The surface in question is a helical stretch of a bacterial Rrf2 family transcriptional regulator, together with the long loop that leads into it. The binder that has to cover it is a 74-residue minibinder with two helices.

Target sequence: MTGEFAIAVHAIVYLNHKRSYLSSEELAKNICTNPARVRMVMSKLKRSGIILTREGAAGGYAVRENVSDLSLREVAEAVGAAFVGSAWRPGDSDMECLVASGMADVMDGLYAKMDGLCRGYLSGVYVRDVENAIFNTETNV

Starting binder: GPSEEERERLRAQAARLRRMRDEKSRVLDELIAENRRRGGEAGEENAREAQELKDEFASVADRMAEAFERRARQ

Folding the sequences together gives this model.
């Protein structure tokens, strides 16, 4: 899971808990990251309709209504999170005939399946599940 | 045959593939455990699928690492 995904989940949960507009500085302090990273993540969440913005002195970021119903898969897609990246590939000289033509495609397929399993799991995990785990509001029954 | 520098590079790539195998195996182990903790038919099916993928990924990564090491020994 990418760092942007973790920032996004944290920001959504925190904004929903506060029920107010918060600045990138306020969010960065709570998330323990820098405001530039927060703005980058919030930009992606705004494009997906998860985050609302307001200008002015009392402005900042807030979540849309019913964000507790949002799945973590939807959050991952909004920030473009990939659980498998192309960084696995060796350098060009090492991709020659020993491993290159068939094995690279096989490895890409296996990474895609792994990413699919992660996304499939996240389709059943919701923002409310994270909220419940953090705030421990009920016994597990 | 490959130079000593090329042999070292090939061995390094084999080692890198094995580290990637181990890393992804740990991720899949966590996914397996989490799905089994969640339970139900869906949880058990997801855990089985993750186990199959873990085994296949390890096999492919091992074959690639061996290919690099074999070339380094030529």
């Amino acid at each position: 899971m990418t760092g942007e995904f973790a920032i996004a989940v944290h920001a959504i949960v925190y904004l929903n808990h506060k029920r107010s507009y918060l600045s990138s500085e306020e969010l960065a302090k709570n998330i323990c990251t820098n405001p530039a990273r927060v703005r980058m993540v919030m930009s992606k969440l705004k494009r997906s309709g998860i985050i609302l913005t307001r200008e002015g002195a009392a402005g900042g970021y807030a979540v849309r209504e019913n964000v507790s119903d949002l799945s973590l898969r939807e959050v991952a897609e909004a920030v473009g999170a990939a659980f498998v990246g192309s960084a696995w590939r060796p350098g060009d000289s090492d991709m020659e005939c020993l491993v290159a033509s068939g094995m690279a495609d096989v490895m890409d397929g296996l990474y895609a399946k792994m990413d699919g399993l992660c996304r499939g799991y996240l389709s059943g995990v919701y923002v409310r599940d994270v909220e419940n785990a953090i705030f421990n509001t009920e016994t597990n029954v | 045959g490959p130079s000593e520098e090329e042999r070292e590079r090939l061995r390094a790539q084999a080692a890198r593939l094995r580290r990637m195998r181990d890393e992804k195996s740990r991720v899949l182990d966590e996914l397996i455990a989490e799905n089994r903790r969640r339970g139900g038919e869906a949880g058990e099916e997801n855990a089985r699928e993750a186990q199959e993928l873990k085994d296949e990924f390890a096999s492919v990564a091992d074959r690639m690492a061996e290919a690099f090491e074999r070339r380094a020994r030529q």

All structures and binding outcomes here are computed, and none is measured. Each trial applies its edits to the parent sequence, meaning the best design so far. Edits always belong to the binder, and every residue numbered above 74 belongs to the target.

## Trial 1: Positions 16, 49 and 71

With p.Arg16Ile/p.Glu49Ser/p.Arg71Asn, the binder is predicted to bind less readily. The edits remove one charge from helix 1 and two from helix 2. Neither this variant nor the starting design can be placed reliably on the target, so contacts cannot explain the difference. The start remains the parent sequence.

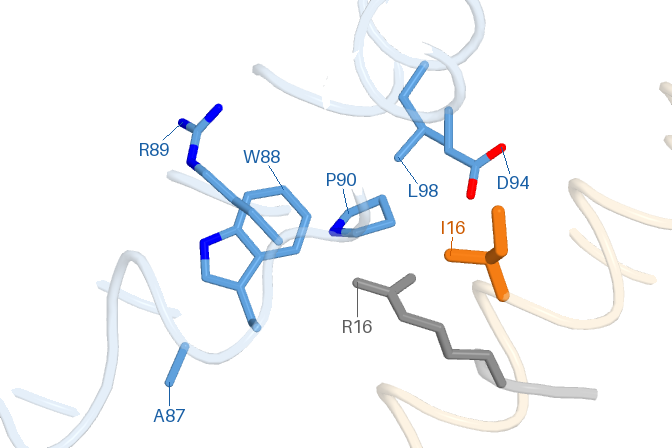
The p.Arg16Ile edit, with the old side chain in gray, the new one in orange and target residues, including Trp88 and Pro90, in blue. Here and below, any dashes link polar atoms that lie close in one sampled model; the text counts only contacts that most of the models share.

## Trial 2: Positions 28 and 34

Taken as a pair, p.Leu28Met/p.Glu34Ala appears to favor predicted binding strongly. The binder now settles into a defined position, with Met28 against the target's Met114 and Ala34 against its Tyr121. Flexible methionine may fit where branched leucine does not, and alanine may spare the aromatic ring a charged neighbor. Either helix 1 edit could be responsible, and both are carried forward.

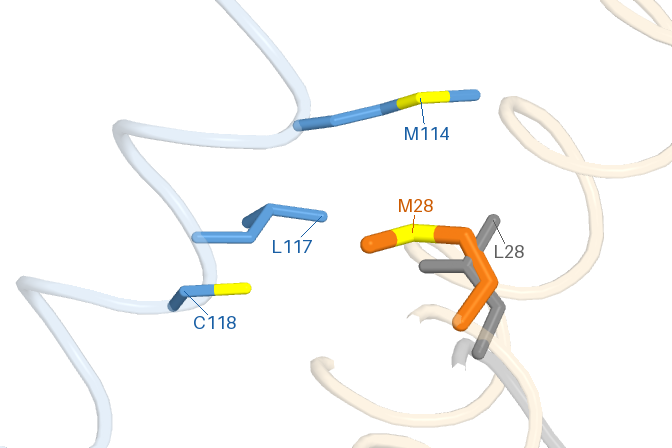
The p.Leu28Met edit beside target Met114, Leu117 and Cys118.

## Trial 3: Positions 43 and 53

The prediction for p.Gly43Gln/p.Leu53Ile is affinity-enhancing. On helix 2, Ile53 keeps leucine's contacts with target Lys113 and Met114 while trading Leu117 for Leu110. Gln43, like the glycine before it, makes no lasting contact, though it may steady the helix. Elsewhere, binder Asn35 meets Tyr121 and Asn46 gains a hydrogen bond to the Leu117 backbone. Both edits join the parent sequence.

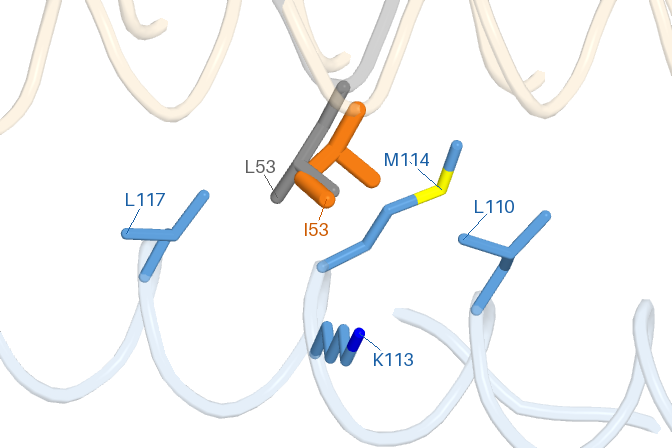
The p.Leu53Ile edit among target Leu110, Lys113, Met114 and Leu117.

## Trial 4: Positions 24, 46 and 60

In summary, p.Lys24Phe/p.Asn46Leu/p.Val60Ala is a large predicted setback. In the parent sequence, Lys24 lies against target Val84, Tyr111 and Met114, Asn46 bonds to the Leu117 backbone, and Val60 touches Met103 and Met107. The variant has no dependable placement and is dropped. Added bulk at 24, a lost hydrogen bond at 46 and reduced packing at 60 could all contribute.

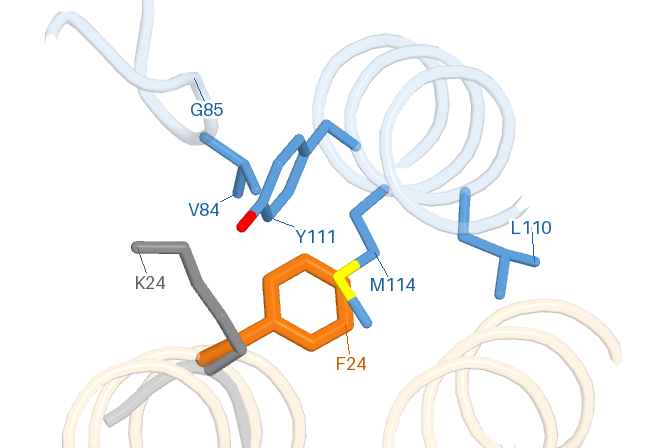
The p.Lys24Phe edit, overlaid on the parent's pose, near target Val84, Tyr111 and Met114.

## Trial 5: Positions 24 and 50

The model says p.Lys24Trp/p.Ala50Phe greatly weakens the interface. Large rings replace both the slender Lys24 and Ala50, which only grazes target Leu117, and the binder no longer docks convincingly. Both aromatic replacements at 24 are consistent with limited room beside target Tyr111, although neither is tested alone.

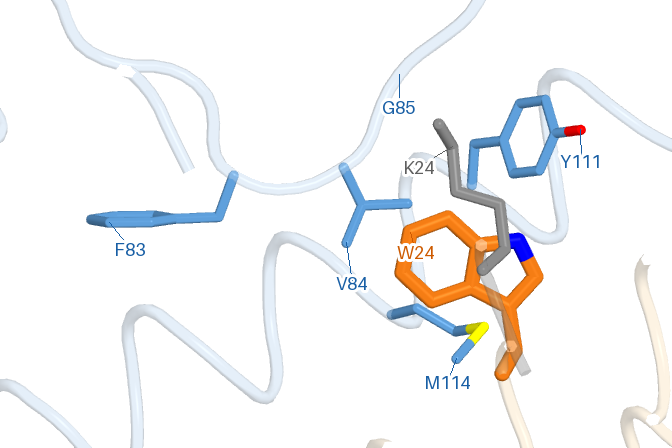
The p.Lys24Trp edit with target Val84, Tyr111 and Met114.

## Trial 6: Positions 49 and 71

Carrying p.Glu49Leu/p.Arg71Lys, the binder is expected to bind much less readily. Glu49 rests on target Leu117, whereas Leu49 hardly reaches it despite being more hydrophobic. Lys71 gives up arginine's contact with target Glu96.

The binder gains contacts on the loop, where Gln13 meets Pro90 and Arg16 bonds to the Ala87 and Trp88 backbones. However, Asn35 leaves Tyr121, Asn46 loses its hydrogen bond and Ile53 leaves Leu110. The loop gains apparently do not repay the losses along the target helix.

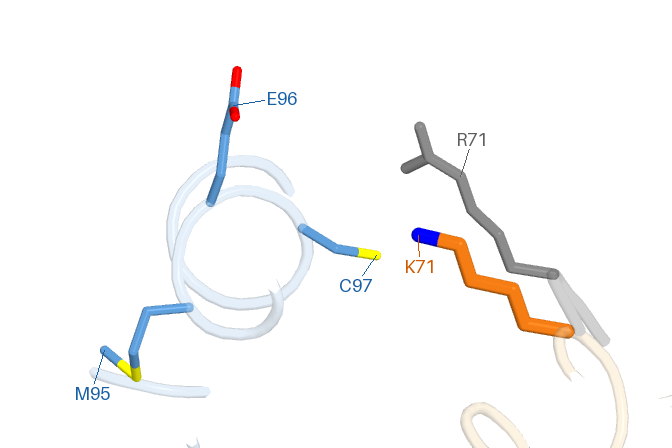
The p.Arg71Lys edit next to target Met95, Glu96 and Cys97.

## Trial 7: Positions 9, 31 and 38

Taken together, p.Arg9Lys/p.Leu31Arg/p.Arg38Lys appears to disfavor modelled binding heavily. In the parent sequence, Arg9 makes no regular contact, Arg38 leans on target Tyr121, and Leu31 nestles among Leu117, Cys118 and Tyr121. No trustworthy complex emerges for the variant. Placing a charge in the hydrophobic site at 31 is the likeliest cause, since the other edits are conservative.

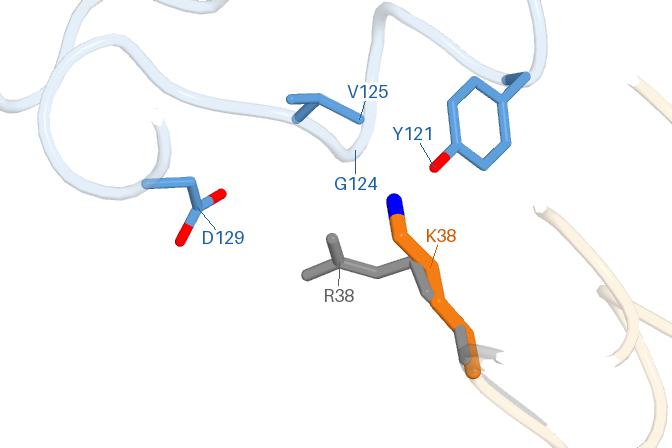
The p.Arg38Lys edit, superimposed on the parent's pose, near target Tyr121 and Gly124.

## Trial 8: Positions 9 and 28

The computed verdict on p.Arg9Asn/p.Met28Tyr is sharply affinity-reducing. The binder loses its defined position on the target. Because Arg9 has no stable partner there, suspicion falls on position 28, where a rigid tyrosine may be unable to mold itself to target Met114 as methionine does.

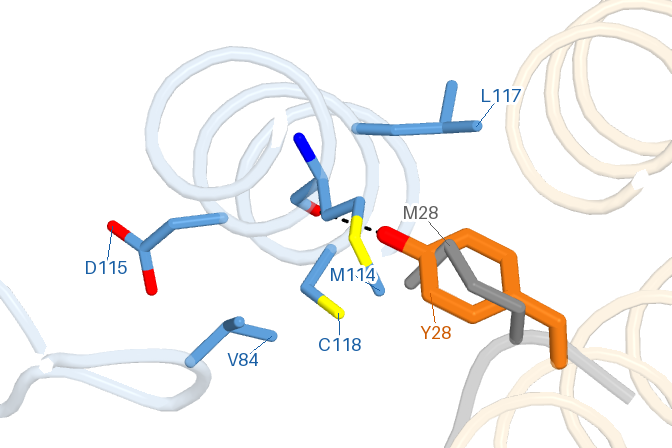
The p.Met28Tyr edit beside target Met114, Asp115 and Cys118.

## Trial 9: Positions 16 and 71

Overall, p.Arg16Tyr/p.Arg71Met is a predicted setback. Tyr16 keeps arginine's contact with target Trp88, while position 71 moves from Glu96 to Val99. Binder Ile53 picks up Leu117, but Asn46 loses its hydrogen bond to that residue's backbone. That loss may outweigh the new packing, and the parent sequence stays.

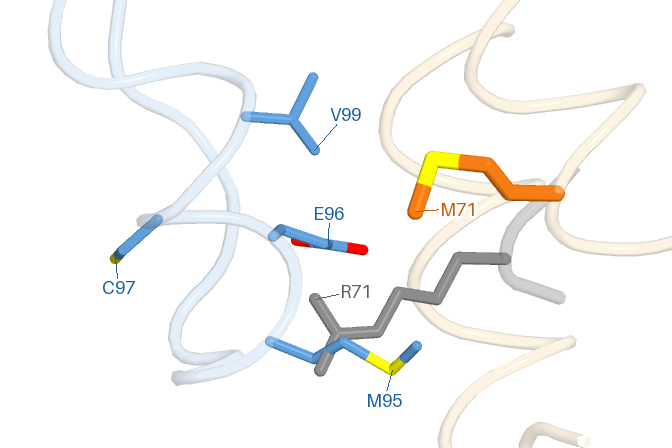
The p.Arg71Met edit with target Glu96 and Val99.

## Trial 10: Positions 17 and 31

According to the model, p.Leu17Ile/p.Leu31Glu severely weakens the interface. The parent's Leu17 touches target Met107, and its Leu31 sits against Leu117, Cys118 and Tyr121, but the variant cannot be placed with confidence. Charges of both signs at 31 now accompany large losses, suggesting that the site needs a nonpolar side chain. The altered branching at 17 may also matter.

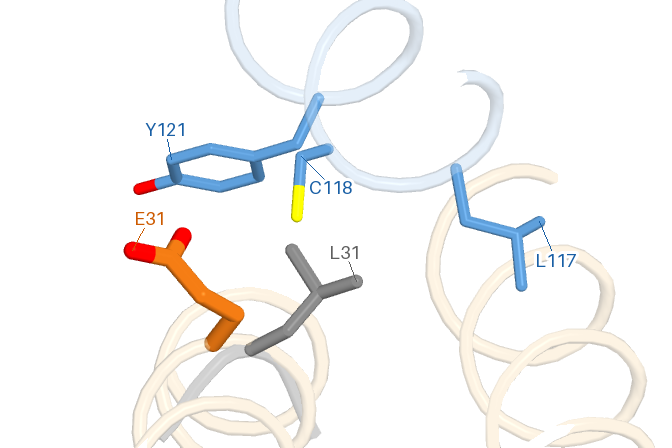
The p.Leu31Glu edit, laid over the parent's pose, with target Leu117, Cys118 and Tyr121.

## Trial 11: Positions 13, 20 and 34

With p.Gln13Leu/p.Met20Tyr/p.Ala34Tyr, the binder is predicted to bind far less readily. Beforehand, Gln13 skims target Trp88 and Gly91, Met20 lies against Trp88 and Tyr111, and Ala34 meets Tyr121. Afterward, there is no clear docking arrangement. Both new tyrosines go where the target already supplies large rings, so crowding is plausible.

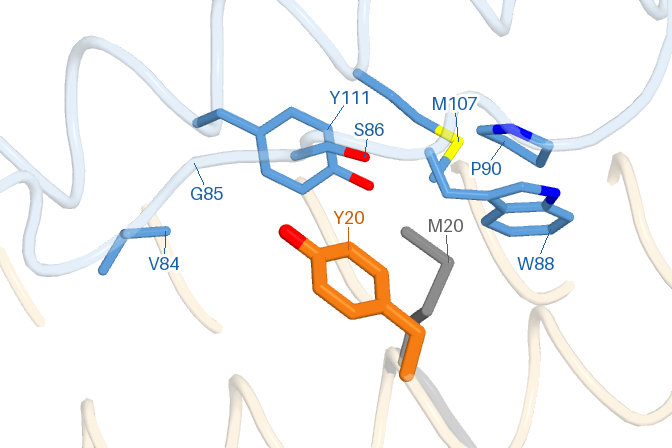
The p.Met20Tyr edit, overlaid on the parent's pose, near target Trp88 and Tyr111.

## Trial 12: Positions 16, 35 and 38

Taken as a set, p.Arg16Glu/p.Asn35Ser/p.Arg38Leu appears to favor predicted binding. Glu16 still contacts target Trp88 despite the charge reversal, and Ser35 touches Tyr121 more lightly than asparagine does. Leu38 keeps arginine's contact with Tyr121 and adds Gly124.

On helix 2, Gln43 now hydrogen-bonds to the backbones of target Gly120 and Tyr121, and Asn46 presses against Leu117 as Glu49 withdraws from it. Smaller side chains at 35 and 38 may let this end of the binder seat more closely. All three edits are carried forward.

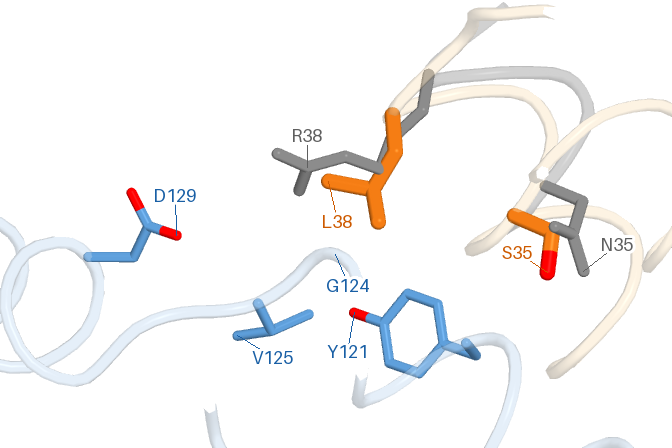
The p.Arg38Leu/p.Asn35Ser edits beside target Tyr121, Gly124 and Val125.

## Trial 13: Positions 13 and 67

The prediction for p.Gln13Met/p.Ala67Glu is roughly affinity-neutral. Gln13 now rests on target Trp88, and methionine exchanges that contact for Pro90. Position 67 has no consistent target partner with either side chain. One loop contact seems about as useful as the other, and neither edit is kept.

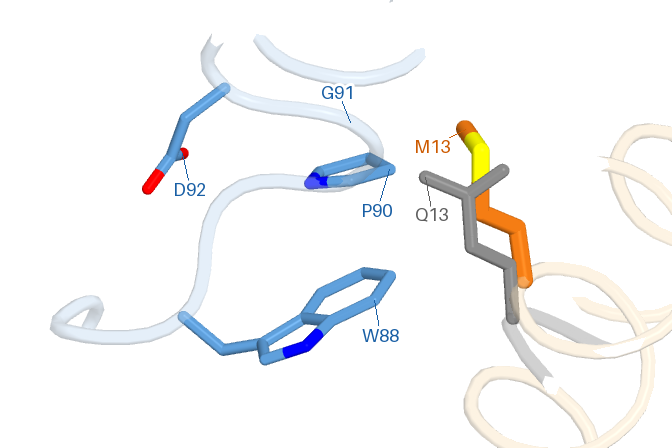
The p.Gln13Met edit near target Trp88 and Pro90.

## Trial 14: Positions 31, 34 and 43

In short, p.Leu31Ile/p.Ala34Tyr/p.Gln43Leu is a major computed setback. All three original residues engage target Tyr121, and the variant has no reliable placement. Isoleucine changes the shape at 31, tyrosine adds bulk at 34, and leucine cannot reproduce the hydrogen bonds of Gln43. Their separate costs are unknown.

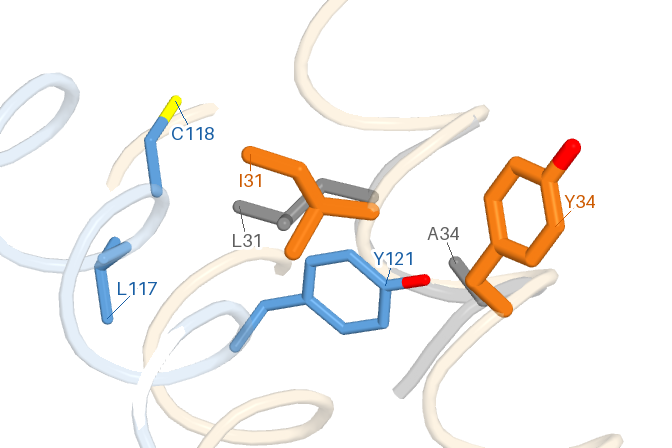
The p.Leu31Ile/p.Ala34Tyr edits, superimposed on the parent's pose, with target Leu117, Cys118 and Tyr121.

## Trial 15: Positions 6, 53 and 71

The model says p.Glu6His/p.Ile53Glu/p.Arg71Val weakens the interface greatly. The binder shifts, and Glu53 retains target Lys113, Met114 and Leu117 but loses Leu110. His6 brushes Ser93 and Glu96, where Glu6 has no lasting contact, and Val71 loses arginine's faint touch on Met95. A carboxylate at 53 probably suits its largely hydrophobic surroundings poorly, even with a lysine nearby.

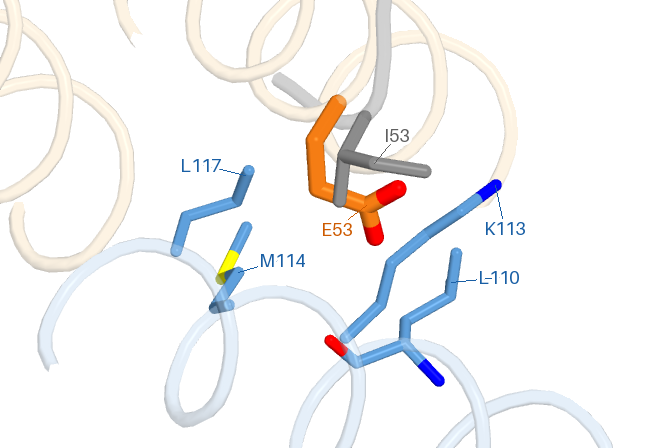
The p.Ile53Glu edit among target Leu110, Lys113, Met114 and Leu117.

## Trial 16: Positions 10 and 17

Carrying p.Leu10Phe/p.Leu17Met, the binder is expected to bind about as before. Met17 preserves leucine's contacts with target Trp88 and Met107, and Phe10 loses only a glancing contact with Asp94. Position 17 seems to accept either hydrophobic side chain. The parent sequence is unchanged.

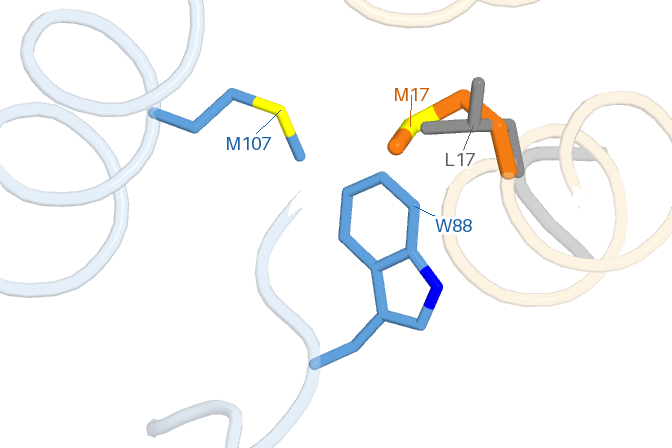
The p.Leu17Met edit beside target Trp88 and Met107.

## Trial 17: Positions 46 and 53

Taken together, p.Asn46Met/p.Ile53Ala appears to disfavor predicted binding strongly. Ala53 reaches only target Lys113, giving up Leu110, Met114 and Leu117. Met46 touches Gly120 and Tyr121 but lacks asparagine's bond to the Leu117 backbone. Binder Gln43 also loses its hydrogen bonds, and Leu38 leaves Gly124.

In return, binder Glu56 forms a salt bridge with Lys113, and Glu49 regains Leu117. These look like poor compensation for the lost packing and backbone bonds.

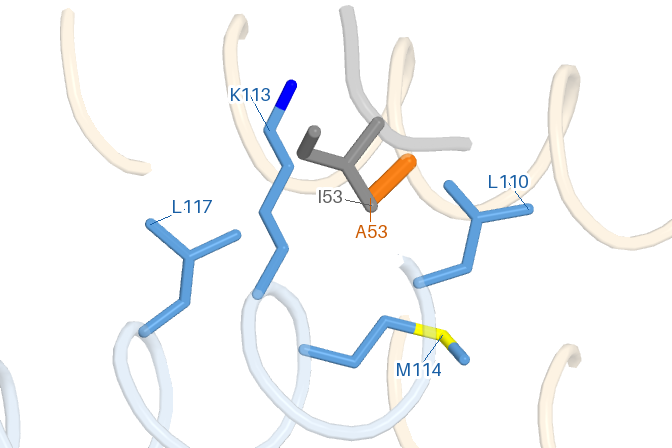
The p.Ile53Ala edit with target Leu110, Lys113, Met114 and Leu117.

## Trial 18: Positions 43, 57 and 60

The computed verdict on p.Gln43Glu/p.Phe57Leu/p.Val60Lys is strongly affinity-reducing. Glu43 loses the bonds to target Gly120 and Tyr121, probably because it lacks glutamine's hydrogen-bond donor. Leu57 keeps phenylalanine's partners, while Lys60 retains Val106 but loses Met103 and Leu110. Binder Leu38 and Asn46 slip off Gly124 and Gly120, respectively, and new contacts from Glu49 to Leu117 and Met64 to Leu98 do not appear to compensate. The edits are dropped.

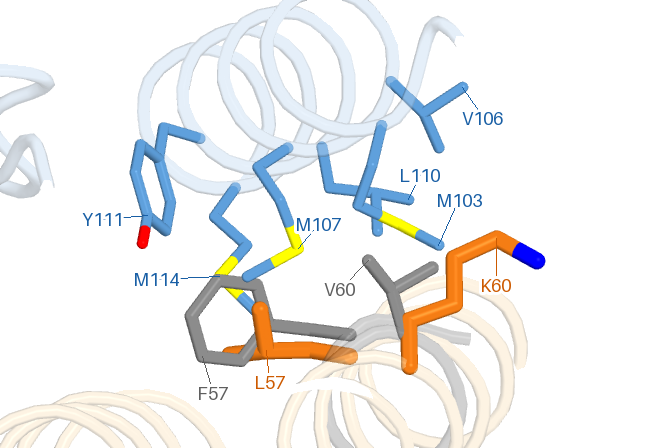
The p.Phe57Leu/p.Val60Lys edits near target Met103, Val106, Met107 and Leu110.

## The best design

The best predicted binder comes from trial 12 and ranks far above the start, with a confidently modelled interface. It carries p.Arg16Glu/p.Leu28Met/p.Glu34Ala/p.Asn35Ser/p.Arg38Leu/p.Gly43Gln/p.Leu53Ile.

Final binder: GPSEEERERLRAQAAELRRMRDEKSRVMDELIAASRRLGGEAQEENAREAQEIKDEFASVADRMAEAFERRARQ

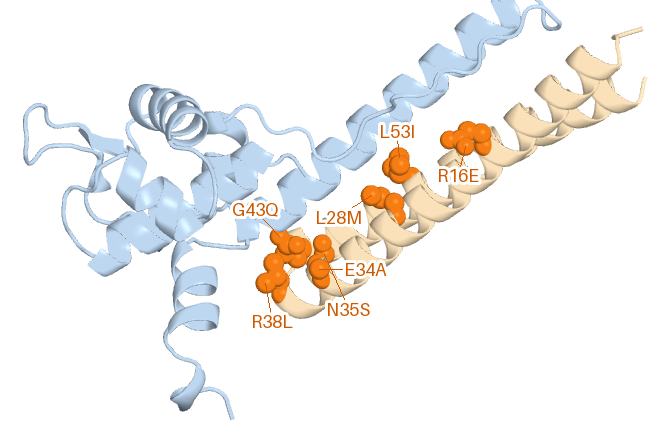
The whole final complex, with the target in pale blue, the binder in pale orange and side chains that differ from the start as orange spheres.

## What this target wants

The predictions favor a closely fitted hydrophobic face along the target helix from Met103 to Tyr121. Every trial combines edits, so preferences at single positions are inferences.

On binder helix 1, they favor flexible Met28 against Met114, nonpolar Leu31 against Leu117 and Cys118, and small Ala34 and aliphatic Leu38 around Tyr121. Slender Met20 and Lys24 cover Tyr111, and leucine or methionine at 17 spans Trp88 and Met107. On helix 2, Ile53, Phe57, Val60 and Met64 continue the hydrophobic face, while the amides of Gln43 and Asn46 hydrogen-bond to the target backbone.

The predictions disfavor charges at binder positions 31, 53 and 60, aromatic rings at 20, 24, 28 and 34, and a very small side chain at 53. They also weigh against replacing the amides at 43 and 46, where a more hydrophobic side chain gives up the hydrogen bonds that this surface offers.